Scientist: A phenylalanine sits among smaller hydrophobic residues on one helix of our target, a bacterial FAD-dependent monooxygenase.

The target sequence is MATPKILLVVGGGPAGMMTGLLFARAGVPVTVLEKHGDFPRDFRGDTVHPSTLTLFHELGLLDRLLEVPHQKLHQLGGRIAGRAYKLIDFRGLNVPAPYIALMPQWDLLDFIAKEARRYPGFTLRVRFESHA

The starting minibinder is EIEVILADVEDDGKVVFVEDEDGEYTEEERKLVKEIKRLVKKINKEKDFAKKMKLVRELIPIATEMVNRGRGIMLIIN

Backbone model:
Amino acid sequence: MATPKILLVVGGGPAGMMTGLLFARAGVPVTVLEKHGDFPRDFRGDTVHPSTLTLFHELGLLDRLLEVPHQKLHQLGGRIAGRAYKLIDFRGLNVPAPYIALMPQWDLLDFIAKEARRYPGFTLRVRFESHA
Amino acid sequence: EIEVILADVEDDGKVVFVEDEDGEYTEEERKLVKEIKRLVKKINKEKDFAKKMKLVRELIPIATEMVNRGRGIMLIIN
């Protein structure tokens, strides 16, 4: 008895990959389709805000996420006319990770994919079209 | 942004789009589709990533019920 695959997620950026992980953790068969498997990778940083780190904590994944190389930003500030100032200080927040985690987007996506693959219902298809 | 497309997946992996919900779907399925569309509108309005994903989690039990009824769902996330 074949049950059709149930959820297709088109787009493997952070929202698509997290959606795939969430559905897979809930036992829903899910396939994420990413049309780029592409190389070379532009190296770009991603800011993971305290609310997002809280989500990973609620999923039981925060400690493992923080094993990914990252920098922590405990406060945000800037310079105006050469003067330094502090806009936001995260250290006062009552949350599991009172900081911004800065890490390469590829490493974040790879972490999410690795965790999602622990669930048998999760499939990731890169290079959505079969051409190389 | 998330778009919801009602689709079935055949045994060979071919995706077949269901264009009109009012001919094939039961009244219960039509209610589930309305709730899915309502949640997707909320999800698309939400700008905070963590809150958006928490709304996606609310979508899960509804999508699961559609799946248990043999109806496919495709989310296009751009």

How do they meet?

Colleague: The binder's second helix lies against target Ala15, Leu22 and that phenylalanine, Phe23, while its second strand pairs with the target backbone from Ile6 to Val10. All structures and outcomes here come from a prediction model, so real binding may differ.

Scientist: The first trial mutates the binder's isoleucine 2 to aspartate and arginine 57 to lysine. What happens?

Colleague: The pair is predicted to be helpful and becomes the parent sequence, our baseline. Position 2 has no steady target contact either way. Lys57 stays against target Leu22 but loses arginine's salt bridge to Glu58. New packing by binder Lys52, Val56 and Leu75 may compensate.

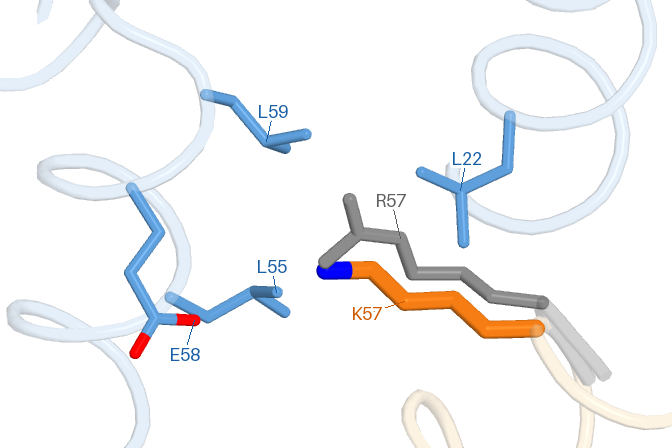
Arginine 57 to lysine near Leu22 and Glu58, with the old side chain gray, the new orange and target residues blue. These views use one predicted model apiece and draw its polar contacts as dashes; a bond that most other predictions lack is treated as absent in the text.

Scientist: What about isoleucine 60 to valine with glycine 72 to threonine?

Colleague: They are predicted to be harmless but no improvement, so the parent sequence stays. The smaller Val60 still reaches target Leu22 and Phe23, and Thr72 adds a hydrogen bond to the target's Pro4 backbone. The binder shifts, trading some contacts for others.

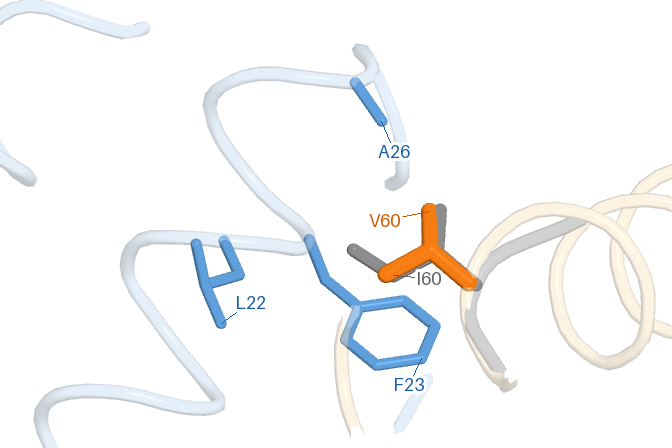
Isoleucine 60 to valine near target Leu22, Phe23 and Ala26.

Scientist: And methionine 53 to leucine, lysine 57 to arginine and leucine 75 to valine?

Colleague: That set is predicted to be harmful. The salt bridge returns, but Leu53 misses target Ala15 and Leu22, and Val75 loses leucine's backbone bonds to target Leu8 and Val10. Packing and strand pairing seem to outweigh one charge pair.

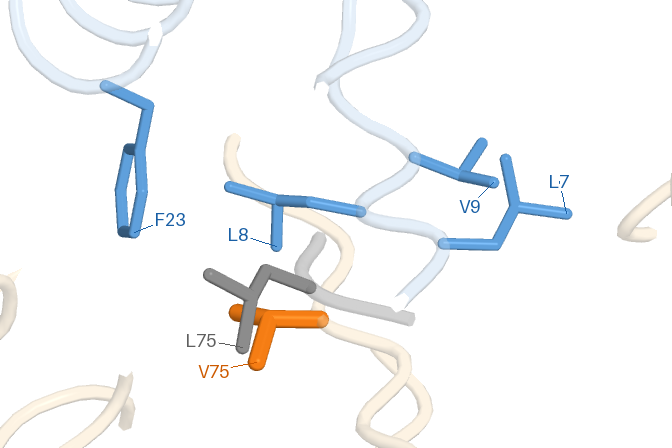
Leucine 75 to valine near target Leu7, Leu8 and Phe23.

Scientist: Suppose we change methionine 53 to tyrosine and isoleucine 77 to valine?

Colleague: The prediction is very harmful. Tyr53 loses target Ala15 and Met18, perhaps because a rigid ring cannot follow the surface as methionine does. Val77 keeps its backbone bond but no longer reaches target Val9.

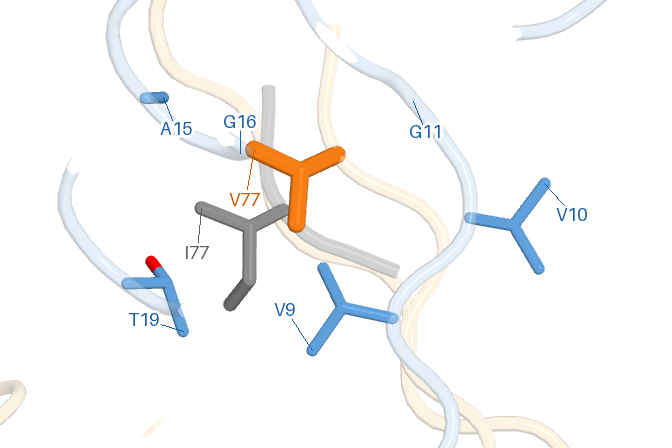
Isoleucine 77 to valine near target Val9, Val10 and Ala15.

Scientist: How about aspartate 2 to glutamate, glutamate 3 to alanine and leucine 59 to phenylalanine?

Colleague: Together they are predicted to be very harmful. Positions 2 and 3 contribute little contact, and Phe59 improves contact with target Phe23. Binder Val56 loses target Leu22 and Ile73 loses a backbone bond, but the size of the setback is unexplained.

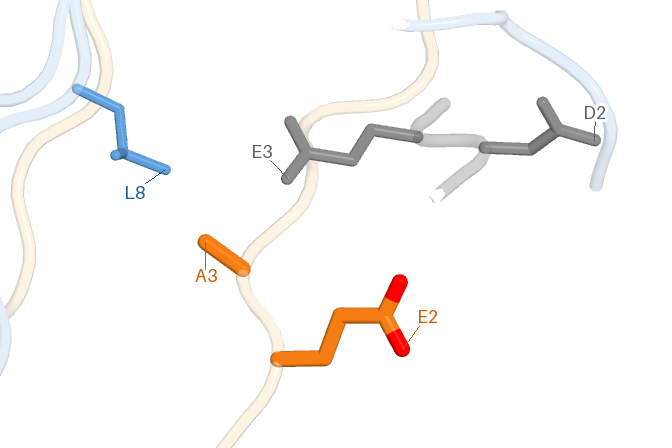
Glutamate 3 to alanine and aspartate 2 to glutamate near target Leu8, with the old binder overlaid on the new pose.

Scientist: What of glycine 72 to threonine, isoleucine 73 to valine and methionine 74 to threonine?

Colleague: These are predicted to be helpful and become the parent sequence. Thr72 bonds to target Pro4, Val73 preserves the pairing, and Thr74 keeps target Leu8 while releasing Val10. The binder shifts, and its Leu6, Ala7 and Asp8 gain hydrogen bonds to target Thr47 and His49. That additional anchor may explain the gain, though no single mutation can take credit.

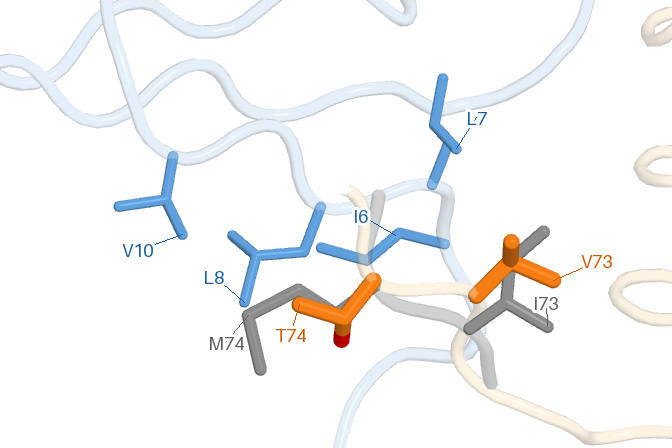
Isoleucine 73 to valine and methionine 74 to threonine beside target Ile6, Leu7, Leu8 and Val10.

Scientist: And aspartate 48 to tyrosine with threonine 74 to tyrosine?

Colleague: Harmful, by prediction. Tyr48 loses aspartate's hydrogen bond to target Ser51. Tyr74 still touches target Leu8, but the binder moves and its loop's new bonds disappear.

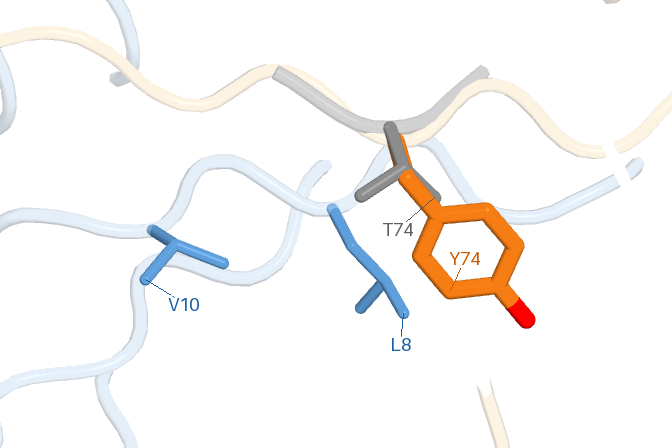
Threonine 74 to tyrosine near target Leu8 and Val10.

Scientist: What do glutamate 10 to proline and leucine 59 to glutamine do?

Colleague: They are also predicted to be harmful. Position 59 only grazes target Phe23 either way. Proline, which lacks an amide hydrogen and restricts the backbone, loses the bond to target Asp46, and neighboring loop bonds go too.

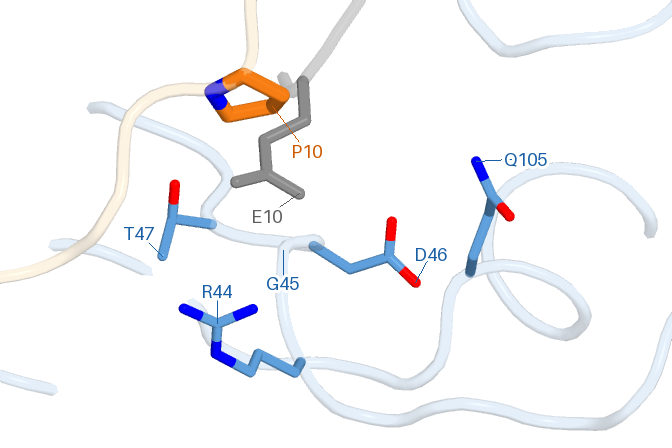
Glutamate 10 to proline near target Gly45, Asp46 and Thr47.

Scientist: Take isoleucine 5 to leucine, isoleucine 60 to valine and asparagine 78 to glutamine.

Colleague: Though conservative, the trio is predicted to be very harmful. Positions 5 and 78 hardly engage the target. Val60 loses target Ala26, and binder Asp48, Met53 and Thr74 each drop a contact, modest changes for so large an effect.

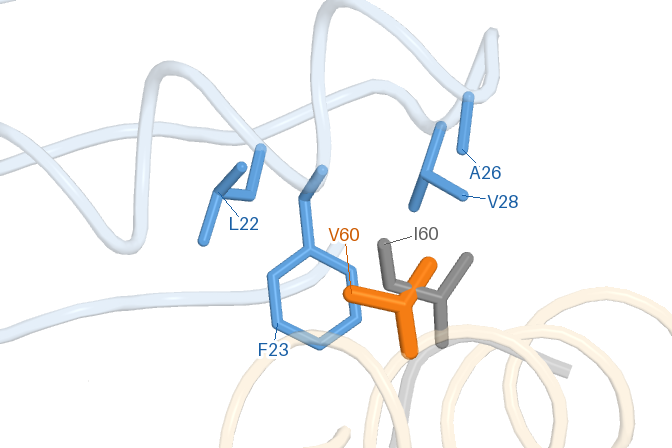
Isoleucine 60 to valine near target Leu22, Phe23 and Ala26.

Scientist: What about leucine 75 to tryptophan and isoleucine 76 to phenylalanine?

Colleague: Those are predicted to be very harmful, and the binder docks differently. Trp75 touches target Leu7 without the backbone pairing, while Phe76 brushes target Arg125 instead of Val10. The rings may be too bulky for this strand.

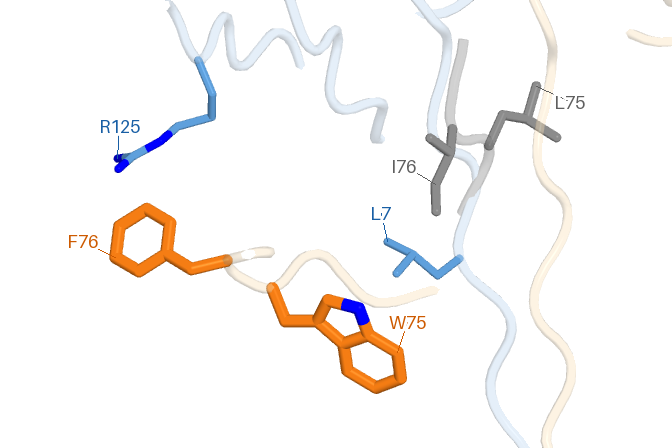
Leucine 75 to tryptophan and isoleucine 76 to phenylalanine with target Leu7 and Arg125, the old binder overlaid on the new pose.

Scientist: And leucine 6 to proline, isoleucine 60 to valine and arginine 71 to lysine?

Colleague: The expected effect is harmful. Pro6 keeps the bond to target His49 but trades Leu76 for Thr47, Val60 again loses target Ala26, and position 71 stays marginal. Binder Asp48 and Met53 also lose contacts, so the cause is unclear.

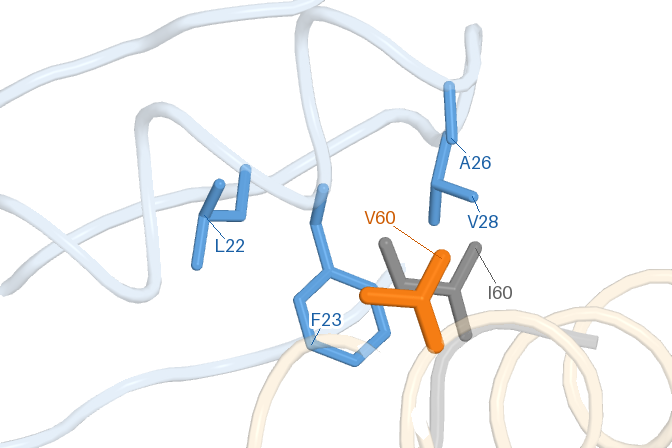
Isoleucine 60 to valine beside target Phe23, Ala26 and Val28.

Scientist: How do valine 9 to isoleucine and leucine 75 to asparagine fare?

Colleague: They are predicted to be harmful, with a different docking position. Ile9 loses valine's hold on target Pro14, Thr47 and Val48. Asn75 makes no steady contact, plausibly because a polar amide suits hydrophobic target Leu7 poorly.

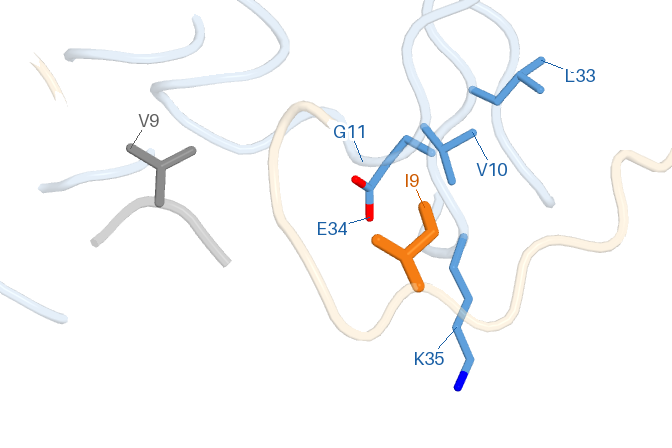
Valine 9 to isoleucine near target Val10 and Lys35, with the old binder overlaid on the new pose.

Scientist: Consider leucine 59 to valine with isoleucine 77 to arginine.

Colleague: This pair is predicted to be very harmful. Val59 rests against target Phe23, but Arg77, while keeping its backbone bond, gives up target Val9, Ala15, Gly16 and Thr19 for Gly11. A long, charged side chain probably fits that largely nonpolar patch badly.

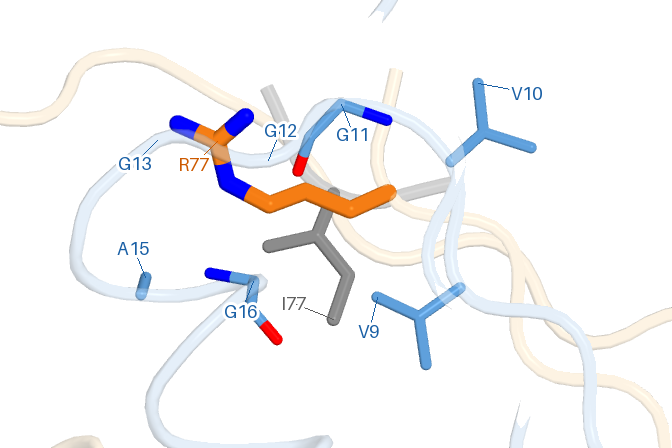
Arginine replacing isoleucine 77 near target Val9, Gly11 and Ala15.

Scientist: What about alanine 7 to methionine, glutamate 10 to aspartate and phenylalanine 49 to valine?

Colleague: Very harmful, the model predicts. Met7 and Asp10 lose the bonds to target Thr47 and Asp46, respectively. Val49 seems too short to cover target Pro14 and Ala15 as the ring does.

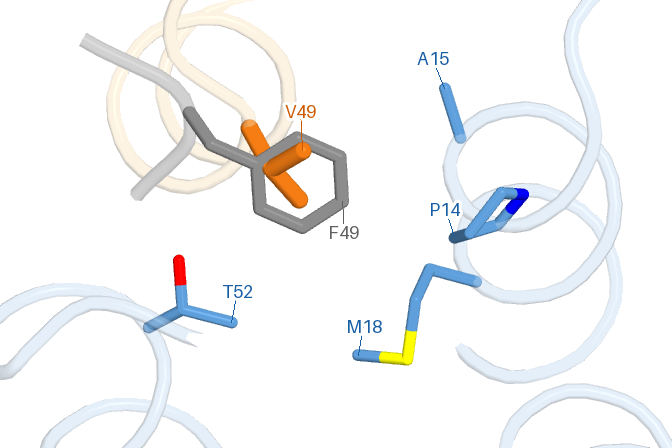
Phenylalanine 49 to valine near target Pro14, Ala15 and Thr52.

Scientist: And aspartate 8 to threonine with valine 9 to leucine?

Colleague: These too are predicted to be very harmful. Thr8 loses aspartate's hydrogen bonds to target His49, Ser51 and Thr52, which a carboxylate is well suited to accept. Leu9 leaves target Pro14, Thr47 and Val48 for Asp46.

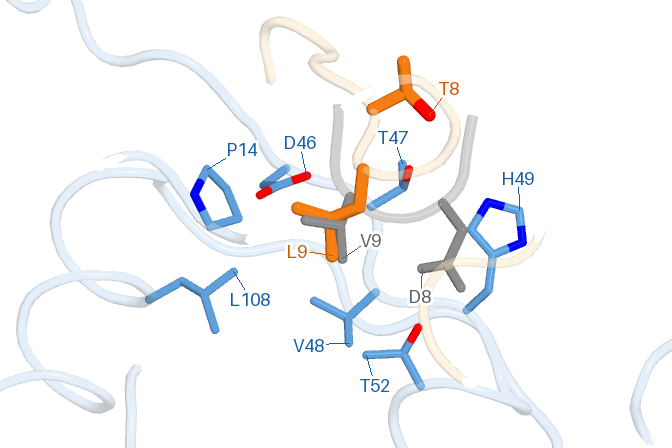
Valine 9 to leucine and aspartate 8 to threonine near target Thr47, Val48 and His49.

Scientist: What follows from alanine 7 to leucine and lysine 57 to tyrosine?

Colleague: The combination is predicted to be harmful. Leu7 retains its bond to target Thr47, but its neighbors lose theirs to His49. Tyr57 gives up lysine's contact with target Leu22.

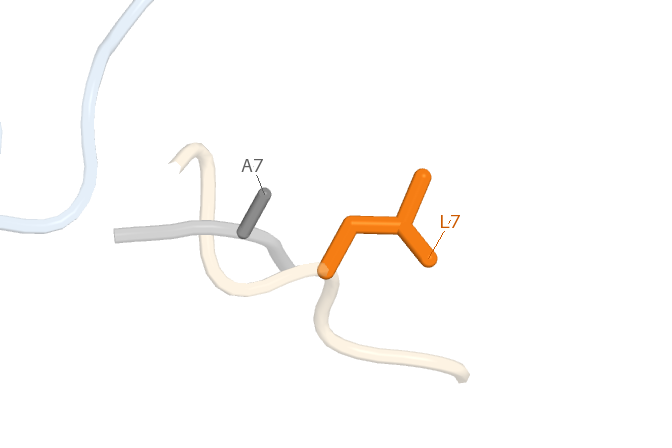
Alanine 7 to leucine, with the old binder overlaid on the new pose and no target residue close enough to draw.

Scientist: And glutamate 10 to arginine with aspartate 11 to glycine?

Colleague: Both together are predicted to be harmful. Position 10 loses its bond to target Asp46, and glycine has no side chain to replace aspartate's bond to the target's Ala15 backbone.

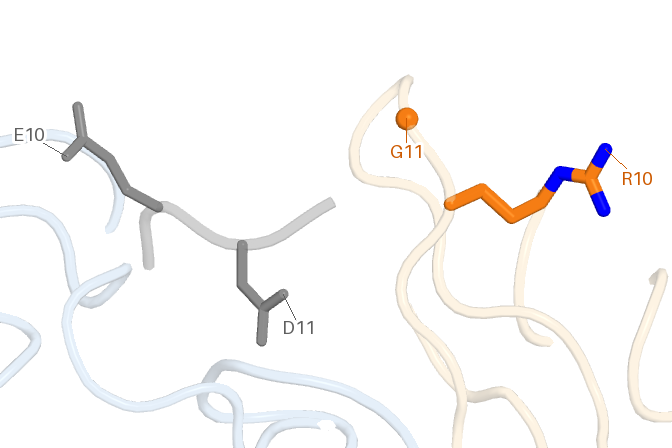
Glutamate 10 to arginine and aspartate 11 to glycine, with the old binder overlaid on the new pose and no target residue close enough to draw.

Scientist: Which design comes out best?

Colleague: The parent sequence from the sixth trial, carrying Asp2, Lys57, Thr72, Val73 and Thr74. It is predicted to be far better than the start, with a confidently modelled interface.

Its sequence is EDEVILADVEDDGKVVFVEDEDGEYTEEERKLVKEIKRLVKKINKEKDFAKKMKLVKELIPIATEMVNRGRTVTLIIN

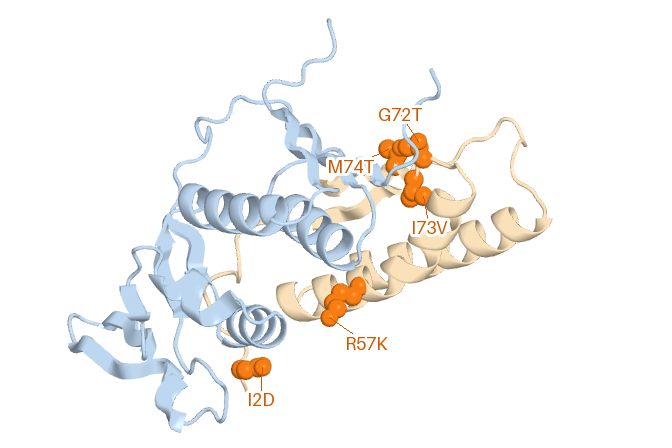
The final complex, with the target pale blue, the binder pale orange and changed side chains as orange spheres.

Scientist: So what does this target want?

Colleague: Because the mutations come in groups, individual preferences are inferences, but the predictions favor three anchors. One is a binder strand paired with target Ile6 to Val10, with Thr72 leading into compact Val73 and Thr74 and aliphatic Leu75 and Ile77. Another is a helix covering the target's hydrophobic face with aromatic Phe49, flexible Met53 and branched Ile60, edged by polar contacts from Asp48 and Lys54. The third is the binder loop from Leu6 to Asp11, with small Ala7 and Val9 and acidic residues at 8, 10 and 11.

The predictions disfavor bulky rings in the strand, polar or charged residues at 75 and 77, a small side chain at 49, and mutations that loosen the loop's hydrogen bonds.